Side-chain changes in a minibinder against fructose 2,6-bisphosphatase

Target, fructose 2,6-bisphosphatase from Furfurilactobacillus siliginis: MGTLYLMRHATTYANEQRILQGRLDTQLTDLTPDGIALARKQQQFLSQHKMDVCFSSPLKRATSTAKILFQNYDVLIKPDPRLVEVDYGIWNGTSIDELKQKHPRYWDSHLNDMVVDESCNPERESENQVLQRITSFKRMLETDYRHKQVVVVTHGYIISKWLELAGTSVIEPVQNLQTITLPI

Starting binder, 68 residues: MDDVEIEVEIFPGENGEKAFRFDITYNGKEYVYWAHVDSDGNVYLFPIQGASKEVEKIVEDTLEKLLQ

Predicted starting complex, target first:
């Protein structure tokens, strides 16, 4: 059947500074030179499989990664907002180290992420909201791309939740440019 | 009197699915919203830059016209 290549975008300045990015889309969330270089190397891995289409989160760090991956290839890159990172609400753009110090009970060291009590951050997108949009996107792939080779460039939280839906235990953070292969 | 500028980019998908990017300037402040319309016609809005009930209403109204 078809194959999904689920990838986290390349490294950003915010990643290096340990800043929760979420919906932030500024110069701070641009790809670093090292991130760009590694994305170019990842291109060779993907070229071993003829890709039919790429879906990308519309956030610049993801679209920039996708453009690098397919720079010399005739692969359509389609932005899809269901693939955006979790909205961290009031914590978008905030230092991870500061949040861990001020709100240690909300830190999950296995996910390398803030596990939000919604009473503390009511503007944060809920896990259920994320799962609903991932499920919607998965159904579209199953209906329209069942026999295709598909790349999805998205974010760490989204990949973690996607893997949980697929029945995989997520015990380590998803790294930049890490690519997970799943059946469609 | 509100000062509104809207730019829309449309990304067609399969089986009637569509994505929309909205760039809005409302009273001098910039907003970015995305919308997804699935194959069943359900609409999902995603604030990316800024969030405002007034801007959300503007996006919803603009989208309704585009989907007629």
């Amino acid at each position: 059947m078809g194959t999904l290549y689920l990838m986290r975008h390349a490294t950003t300045y915010a990643n290096e500074q340990r800043i929760l990015q979420g919906r932030l889309d500024t110069q701070l969330t641009d790809l670093t030179p090292d991130g760009i270089a590694l994305a170019r190397k990842q291109q060779q891995f993907l070229s071993q499989h003829k890709m039919d289409v790429c879906f990308s989160s519309p956030l610049k760090r993801a679209t920039s990664t996708a453009k690098i991956l397919f720079q010399n290839y005739d692969v359509l890159i389609k932005p899809d907002p269901r693939l955006v990172e979790v909205d961290y609400g009031i914590w978008n753009g905030t230092s991870i180290d500061e949040l861990k110090q001020k709100h240690p009970r909300y830190w999950d060291s296995h996910l390398n992420d803030m596990v939000v009590d919604e009473s503390c951050n009511p503007e944060r997108e809920s896990e259920n909201q994320v799962l609903q949009r991932i499920t919607s996107f998965k159904r579209m792939l199953e209906t329209d791309y069942r026999h295709k080779q598909v790349v999805v460039v998205t974010h760490g939280y989204i990949i973690s939740k996607w893997l949980e839906l697929a029945g995989t235990s997520v015990i380590e953070p998803v790294q930049n440019l890490q690519t997970i292969t799943l059946p469609i | 009197m509100d000062d509104v500028e809207i730019e829309v980019e449309i990304f067609p998908g399969e089986n009637g699915e569509k994505a929309f990017r909205f760039d809005i300037t409302y009273n001098g402040k910039e907003y970015v919203y995305w919308a997804h319309v699935d194959s069943d016609g359900n609409v999902y809005l995603f604030p990316i830059q800024g969030a405002s009930k007034e801007v959300e209403k503007i996006v919803e109204d603009t989208l309704e016209k585009l989907l007629q």

The binder laid a four-stranded sheet over target P79, P81 and R82, using F11, A19, W34, H36 and F46. On one flank, binder E14 and N15 met target D144 and Y145, and binder E17 paired with target R82. On the other, binder P47 and I48 reached target R23 and L59.

All structures and changes in binding were computed, and none was checked by measurement. Each mutant was made from the current lead, initially the starting binder, and its changes were carried forward only if predicted binding improved.

1. With A19->Y/A35->L, predicted binding got much worse. Binder A19, on strand 2, had rested against target P81, which A35 on strand 3 only grazed. The mutant could not be placed reliably, so its contacts are unknown. Larger side chains may have crowded the close approach of sheet to proline.

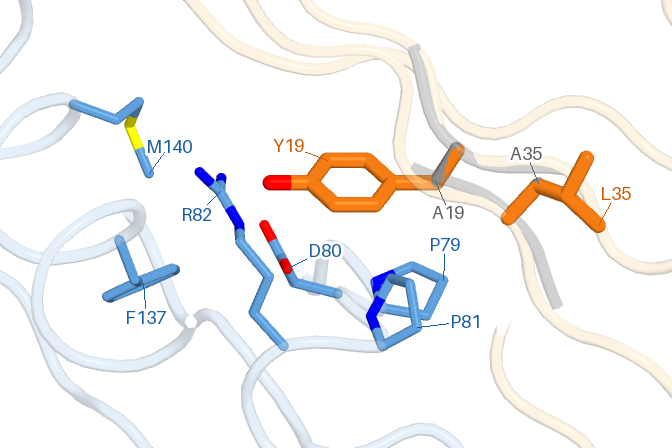
A19->Y/A35->L overlaid on the earlier pose near target P79, P81 and R82, with old side chains gray, new ones orange and target residues blue. In every panel, a dashed line is a polar contact in that particular model; the text follows the consensus of the predictions, so the two can differ.

2. For E14->K/E17->I, computed affinity declined sharply. Binder E14, on strand 1, had lain against target D144 and Y145, while E17 on strand 2 formed a salt bridge with target R82 and touched M140. No dependable pose emerged. Isoleucine cannot make that salt bridge, a plausible cost, though the charge reversal at 14 may also have mattered.

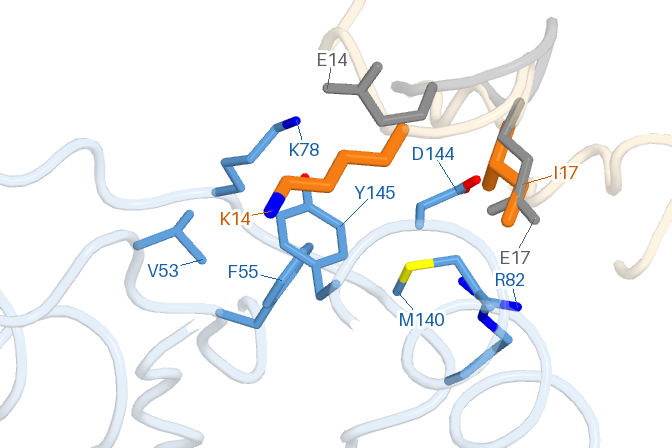
E14->K/E17->I overlaid on the earlier pose near target R82, M140, D144 and Y145.

3. When E14->K/F46->G was modeled, the complex was strongly destabilized. Binder K14 still touched target D144 but lost Y145. On strand 4, F46 had covered target P81, R82, V84 and R133, whereas glycine scarcely reached P81. The binder shifted, gaining hydrogen bonds to target S136 but losing its hold on P79. Removing the ring probably left a hydrophobic patch unfilled.

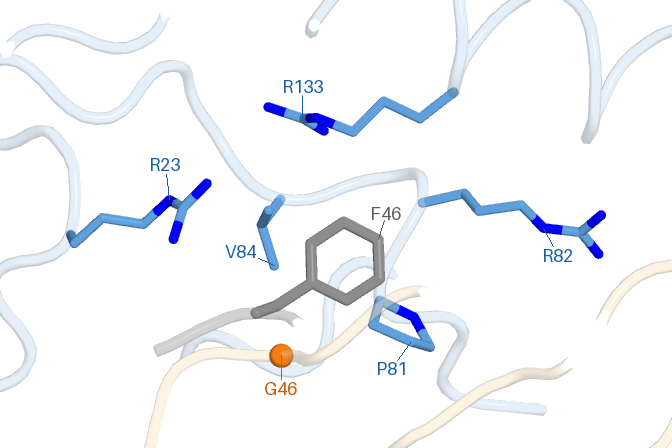
F46->G beside target P81, R82, V84 and R133.

4. Introducing E14->V/A19->I greatly decreased predicted affinity. Both are branched, nonpolar replacements, one facing target D144 and Y145, the other P81, and the resulting binding mode was uncertain. As with tyrosine, extra bulk at binder position 19 may have been hard to fit, but the loss of E14 could equally explain the result.

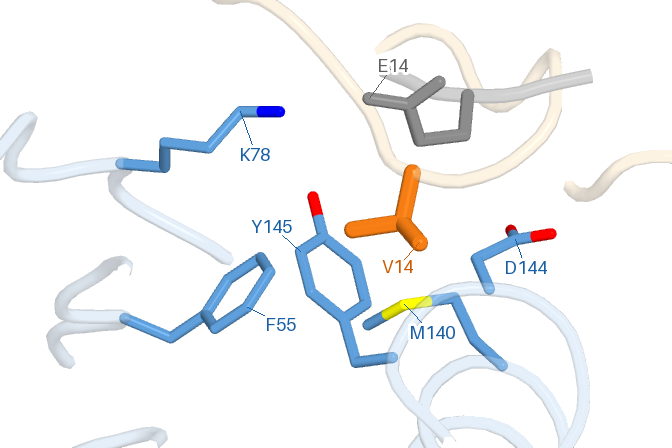
E14->V overlaid on the earlier pose near target K78, D144 and Y145.

5. Next came F11->Y/P47->I, which was predicted to weaken binding severely. Binder F11, on strand 1, had packed against target P79, and the backbone of P47 on strand 4 had hydrogen-bonded to target R23. With no trustworthy pose, I can only suggest that the added hydroxyl fitted poorly or that losing proline loosened the local backbone.

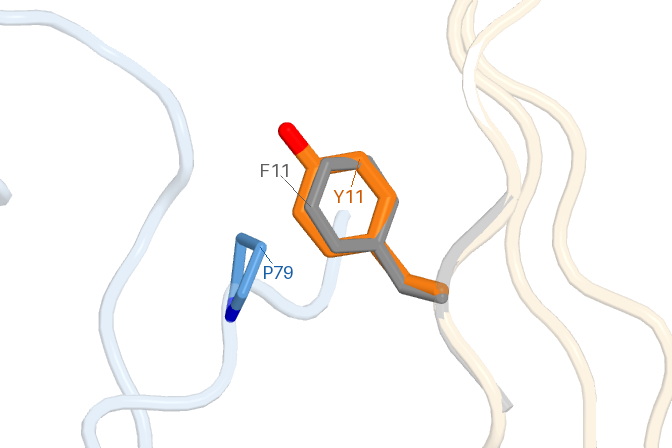
F11->Y overlaid on the earlier pose beside target P79.

6. The prediction for N15->R/E60->K was affinity-enhancing. In the binder's loop, N15 had hydrogen-bonded to target D144. Arginine made a salt bridge there and also lay against T143, a good use of its long chain and charged tip. Binder E14 gained a hydrogen bond to target Y145, though it also came close to the like charge of D144. Position 60, on the binder's helix, made no lasting contact either way, so R15 is the likelier contributor, although it was not tested alone. This mutant became the current lead.

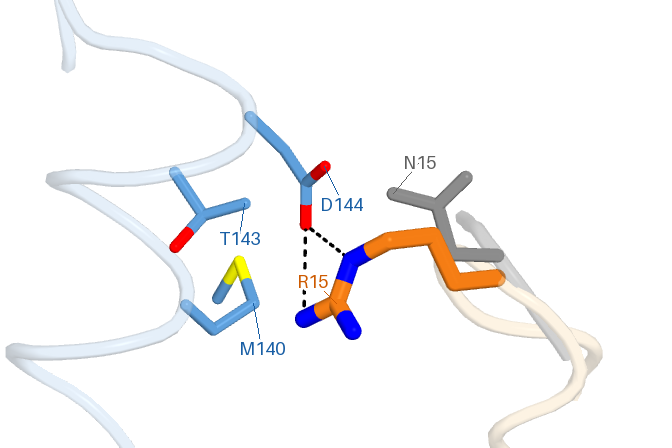
N15->R beside target M140, T143 and D144.

7. With F46->Y/P47->L, predicted binding got worse. Binder Y46 kept target P81 and R133 but lost R82, while L47 preserved the backbone hydrogen bond to target R23. That bond evidently did not require proline. The cost may have come from a hydroxyl in a largely nonpolar contact, or from greater backbone freedom.

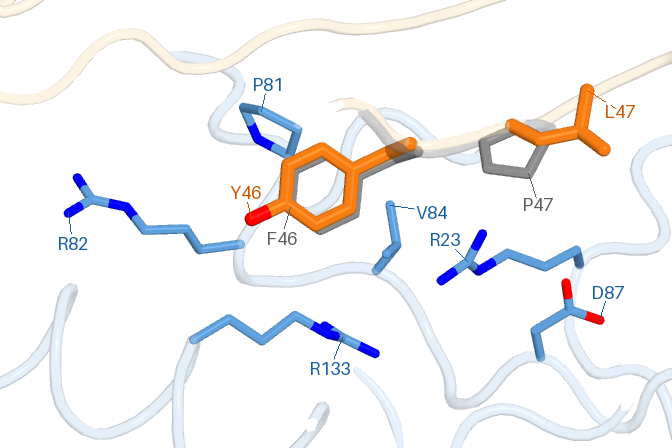
F46->Y/P47->L beside target R23, P81, R82 and R133.

8. For F46->M/K65->L, computed affinity held about steady, so the current lead was retained. Binder M46 kept target P81 and exchanged R82 and R133 for R23 and V84, while binder Y44 picked up R82. Position 65, on the helix, stayed clear of the target. A flexible hydrophobic chain could apparently stand in for the ring, helped by small adjustments nearby.

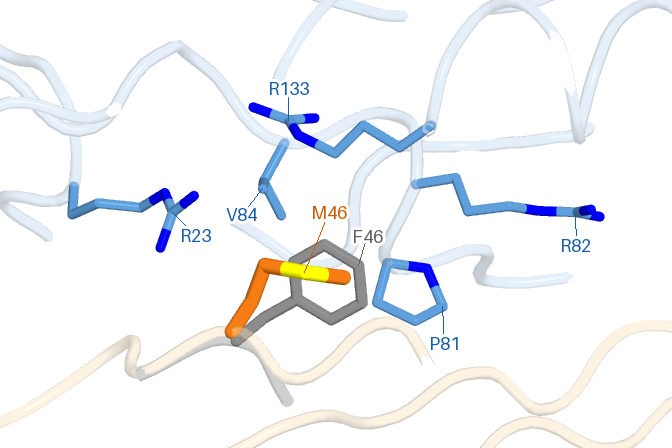
F46->M beside target R23, P81, R82, V84 and R133.

9. When R15->K/P47->F was modeled, the complex was markedly destabilized. Binder K15 kept the salt bridge to target D144 but no longer touched T143. F47 lay against target R23 and D87, without the former backbone hydrogen bond, and binder E14 lost a salt bridge it made to target K78 in the current lead. The new packing seems to have been a poor exchange for these contacts.

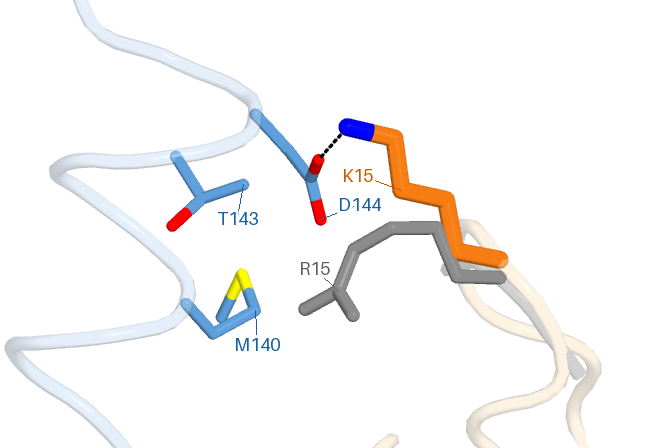
R15->K beside target M140, T143 and D144.

10. Introducing E14->I/F46->Y cut predicted affinity steeply. In the current lead, binder E14 paired with target K78, hydrogen-bonded to Y145 and touched M140 and D144. Isoleucine kept only the packing against Y145, and Y46 again lost target R82. The drop exceeded that of the earlier Y46 mutant, hinting that the carboxylate mattered, although the accompanying changes differed.

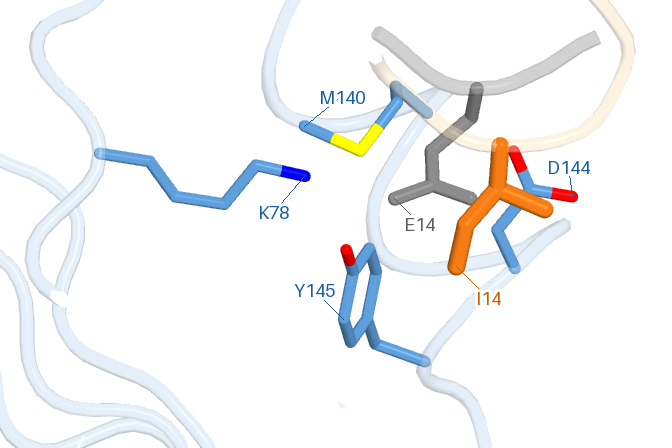
E14->I beside target K78, M140, D144 and Y145.

11. Then came E14->Q/A19->P, which was expected to worsen binding considerably. Glutamine is about the size of glutamate, yet binder Q14 only brushed target D144 and Y145, with neither the salt bridge nor the hydrogen bond. P19 still contacted target P81, but proline lacks the amide hydrogen used in strand pairing and may have disturbed the sheet.

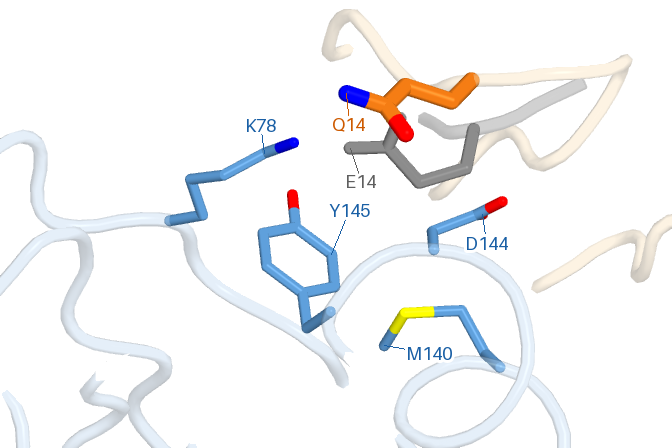
E14->Q beside target K78, M140, D144 and Y145.

12. The prediction for P12->I/F46->W was strongly affinity-reducing. Binder P12, on strand 1, had made only glancing contact with target K78, and the mutant did not settle convincingly on the target. Tryptophan may have been too large for the space between target P81 and R133, or the proline may have been shaping the approach to the binder's loop.

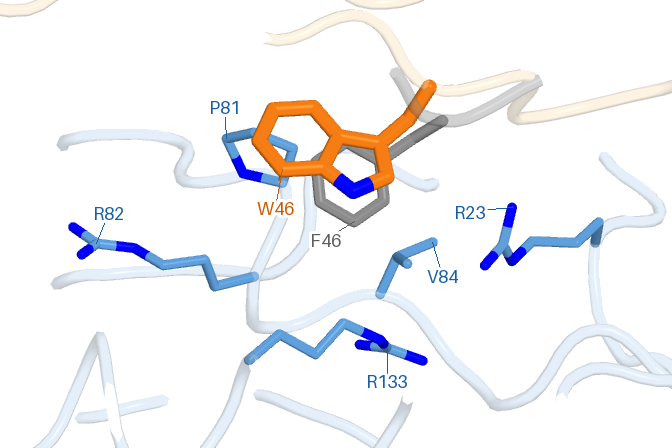
F46->W near target P81, R82, V84 and R133.

13. With F11->S/R15->G, predicted binding fell a long way. These changes removed the binder's ring over target P79 and the side chain that engaged target T143 and D144. No reliable complex was obtained, which would fit the loss of both a hydrophobic and a charged anchor, though their shares cannot be separated.

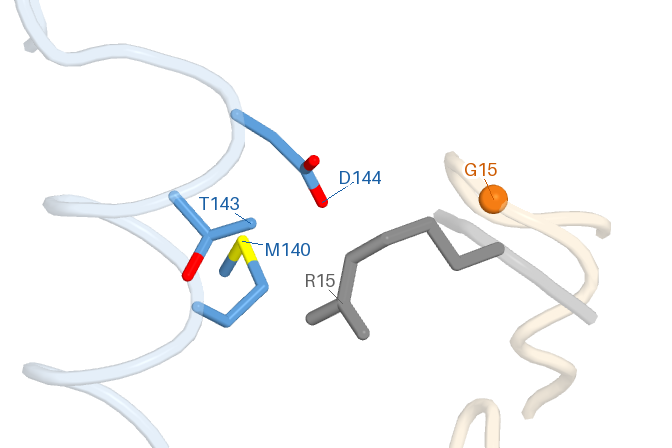
R15->G near target M140, T143 and D144.

14. For R15->K/A35->K, computed affinity declined heavily. Binder K15 again kept the salt bridge to target D144 and lost T143, while K35, like the alanine, hardly reached target P81. Binder E17 also came near the like charge of target D80. Both K15 mutants thus suggested that positive charge alone might not replace arginine, but each carried a second change.

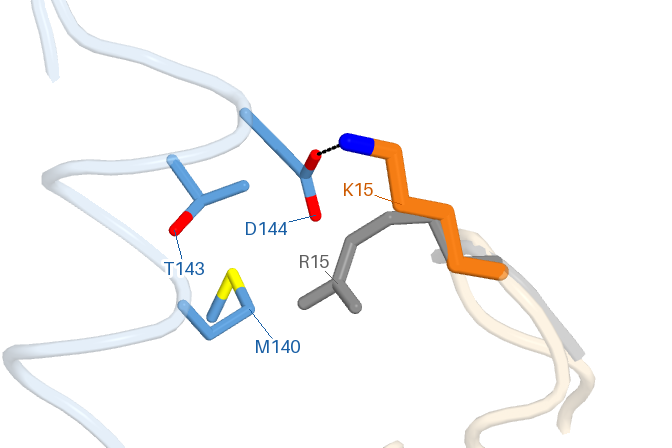
R15->K in this mutant, beside target M140, T143 and D144.

15. When F46->L/I48->N was modeled, the complex became far less stable. Binder L46 lost target R82 but touched R23, P81, V84 and R133, much like the tolerated methionine. On strand 4, I48 had packed against target L59, whereas asparagine merely skimmed it and its neighbors. I would suspect the loss of that hydrophobic pairing first, without excluding the leucine.

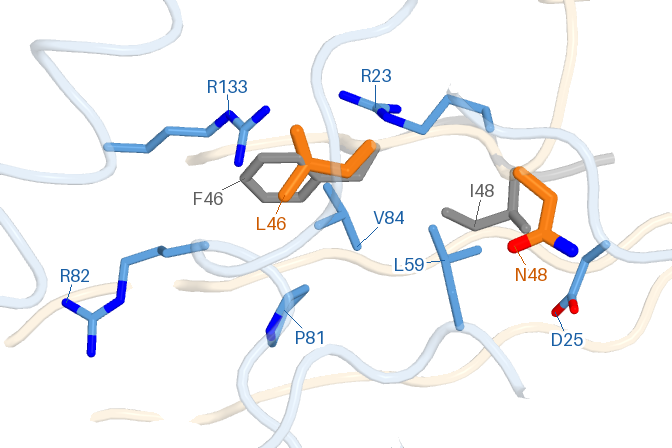
F46->L/I48->N beside target R23, L59, P81, V84 and R133.

16. Introducing A19->S/A51->R increased predicted affinity. Binder S19 stayed small and kept the contact with target P81. A51, in a binder loop, had made no persistent contact, but arginine reached target D87 for a salt bridge and lay against E123. Binder Y44 also gained target R133 and S136, and F46 regained V84. Engaging this acidic patch is the likeliest explanation, though serine may have contributed. This mutant became the current lead.

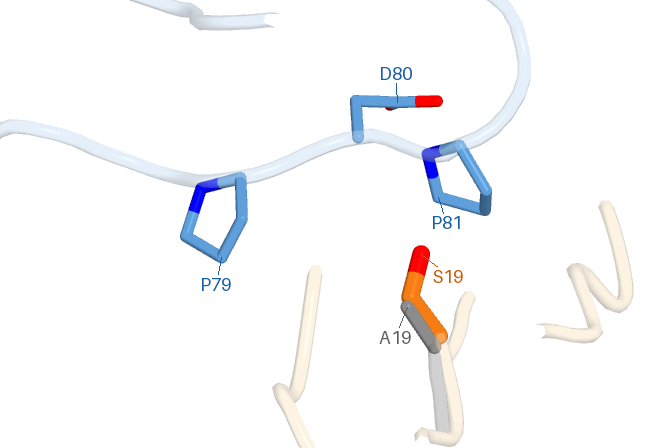
A19->S beside target P79, D80 and P81.

17. Now consider F11->L/H36->N, which was predicted to impair binding greatly. Binder L11 lost steady contact with the target, where phenylalanine had reached P79. On strand 3, H36 had packed against and hydrogen-bonded to target R82, but asparagine only grazed P81. The binder shifted, making new hydrogen bonds to the target backbone at P58 and D25 while E14 lost its packing on target D144 and Y145. The smaller side chains probably could not hold the sheet in register.

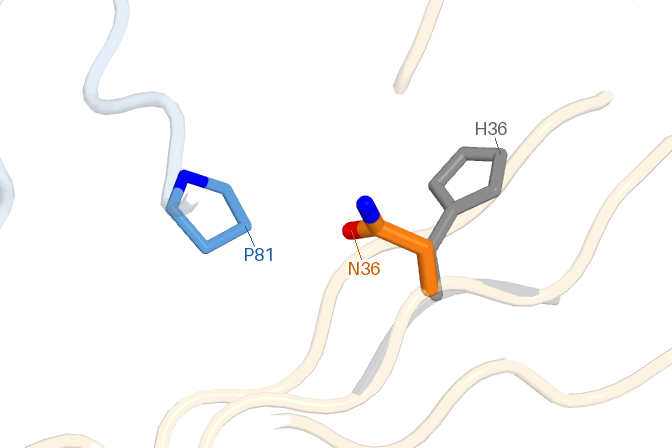
H36->N near target P81, with the old binder overlaid on the new pose.

The best design overall was mutant 16, carrying N15->R/A19->S/A51->R/E60->K. It was predicted to bind far better than the starting binder, and its interface was modeled with confidence.

Final binder: MDDVEIEVEIFPGERGEKSFRFDITYNGKEYVYWAHVDSDGNVYLFPIQGRSKEVEKIVKDTLEKLLQ

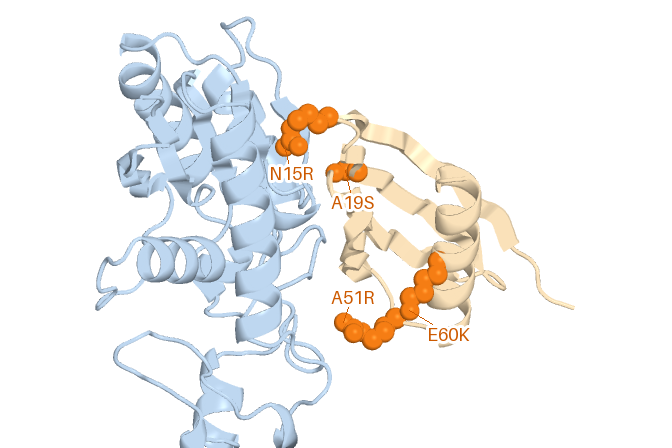
The final complex, with the target pale blue, the binder pale orange and side chains that differ from the start as orange spheres.

For this target, the predictions favor a closely fitting core flanked by charge pairs. The core used binder F11 against target P79, W34 across P58, P79 and P81, and I48 against L59, with a small residue, alanine or serine, at 19 over P81. Position 46 suited phenylalanine and tolerated methionine, with Y44 packing nearby on target R133 and S136. Binder E17 and H36 held target R82, and the backbone of P47 bonded to R23.

On the flanks, the predictions favor arginine at binder position 15 for target T143 and D144, arginine at 51 for D87 and E123, and glutamate at 14 for Y145. They argue against bulk or proline at 19, replacing E14, R15 or P47, shrinking F11 or H36, a polar residue at 48, and glycine or larger rings at 46. Because every mutant carried two changes, these preferences remain inferences, best supported where several mutants agreed.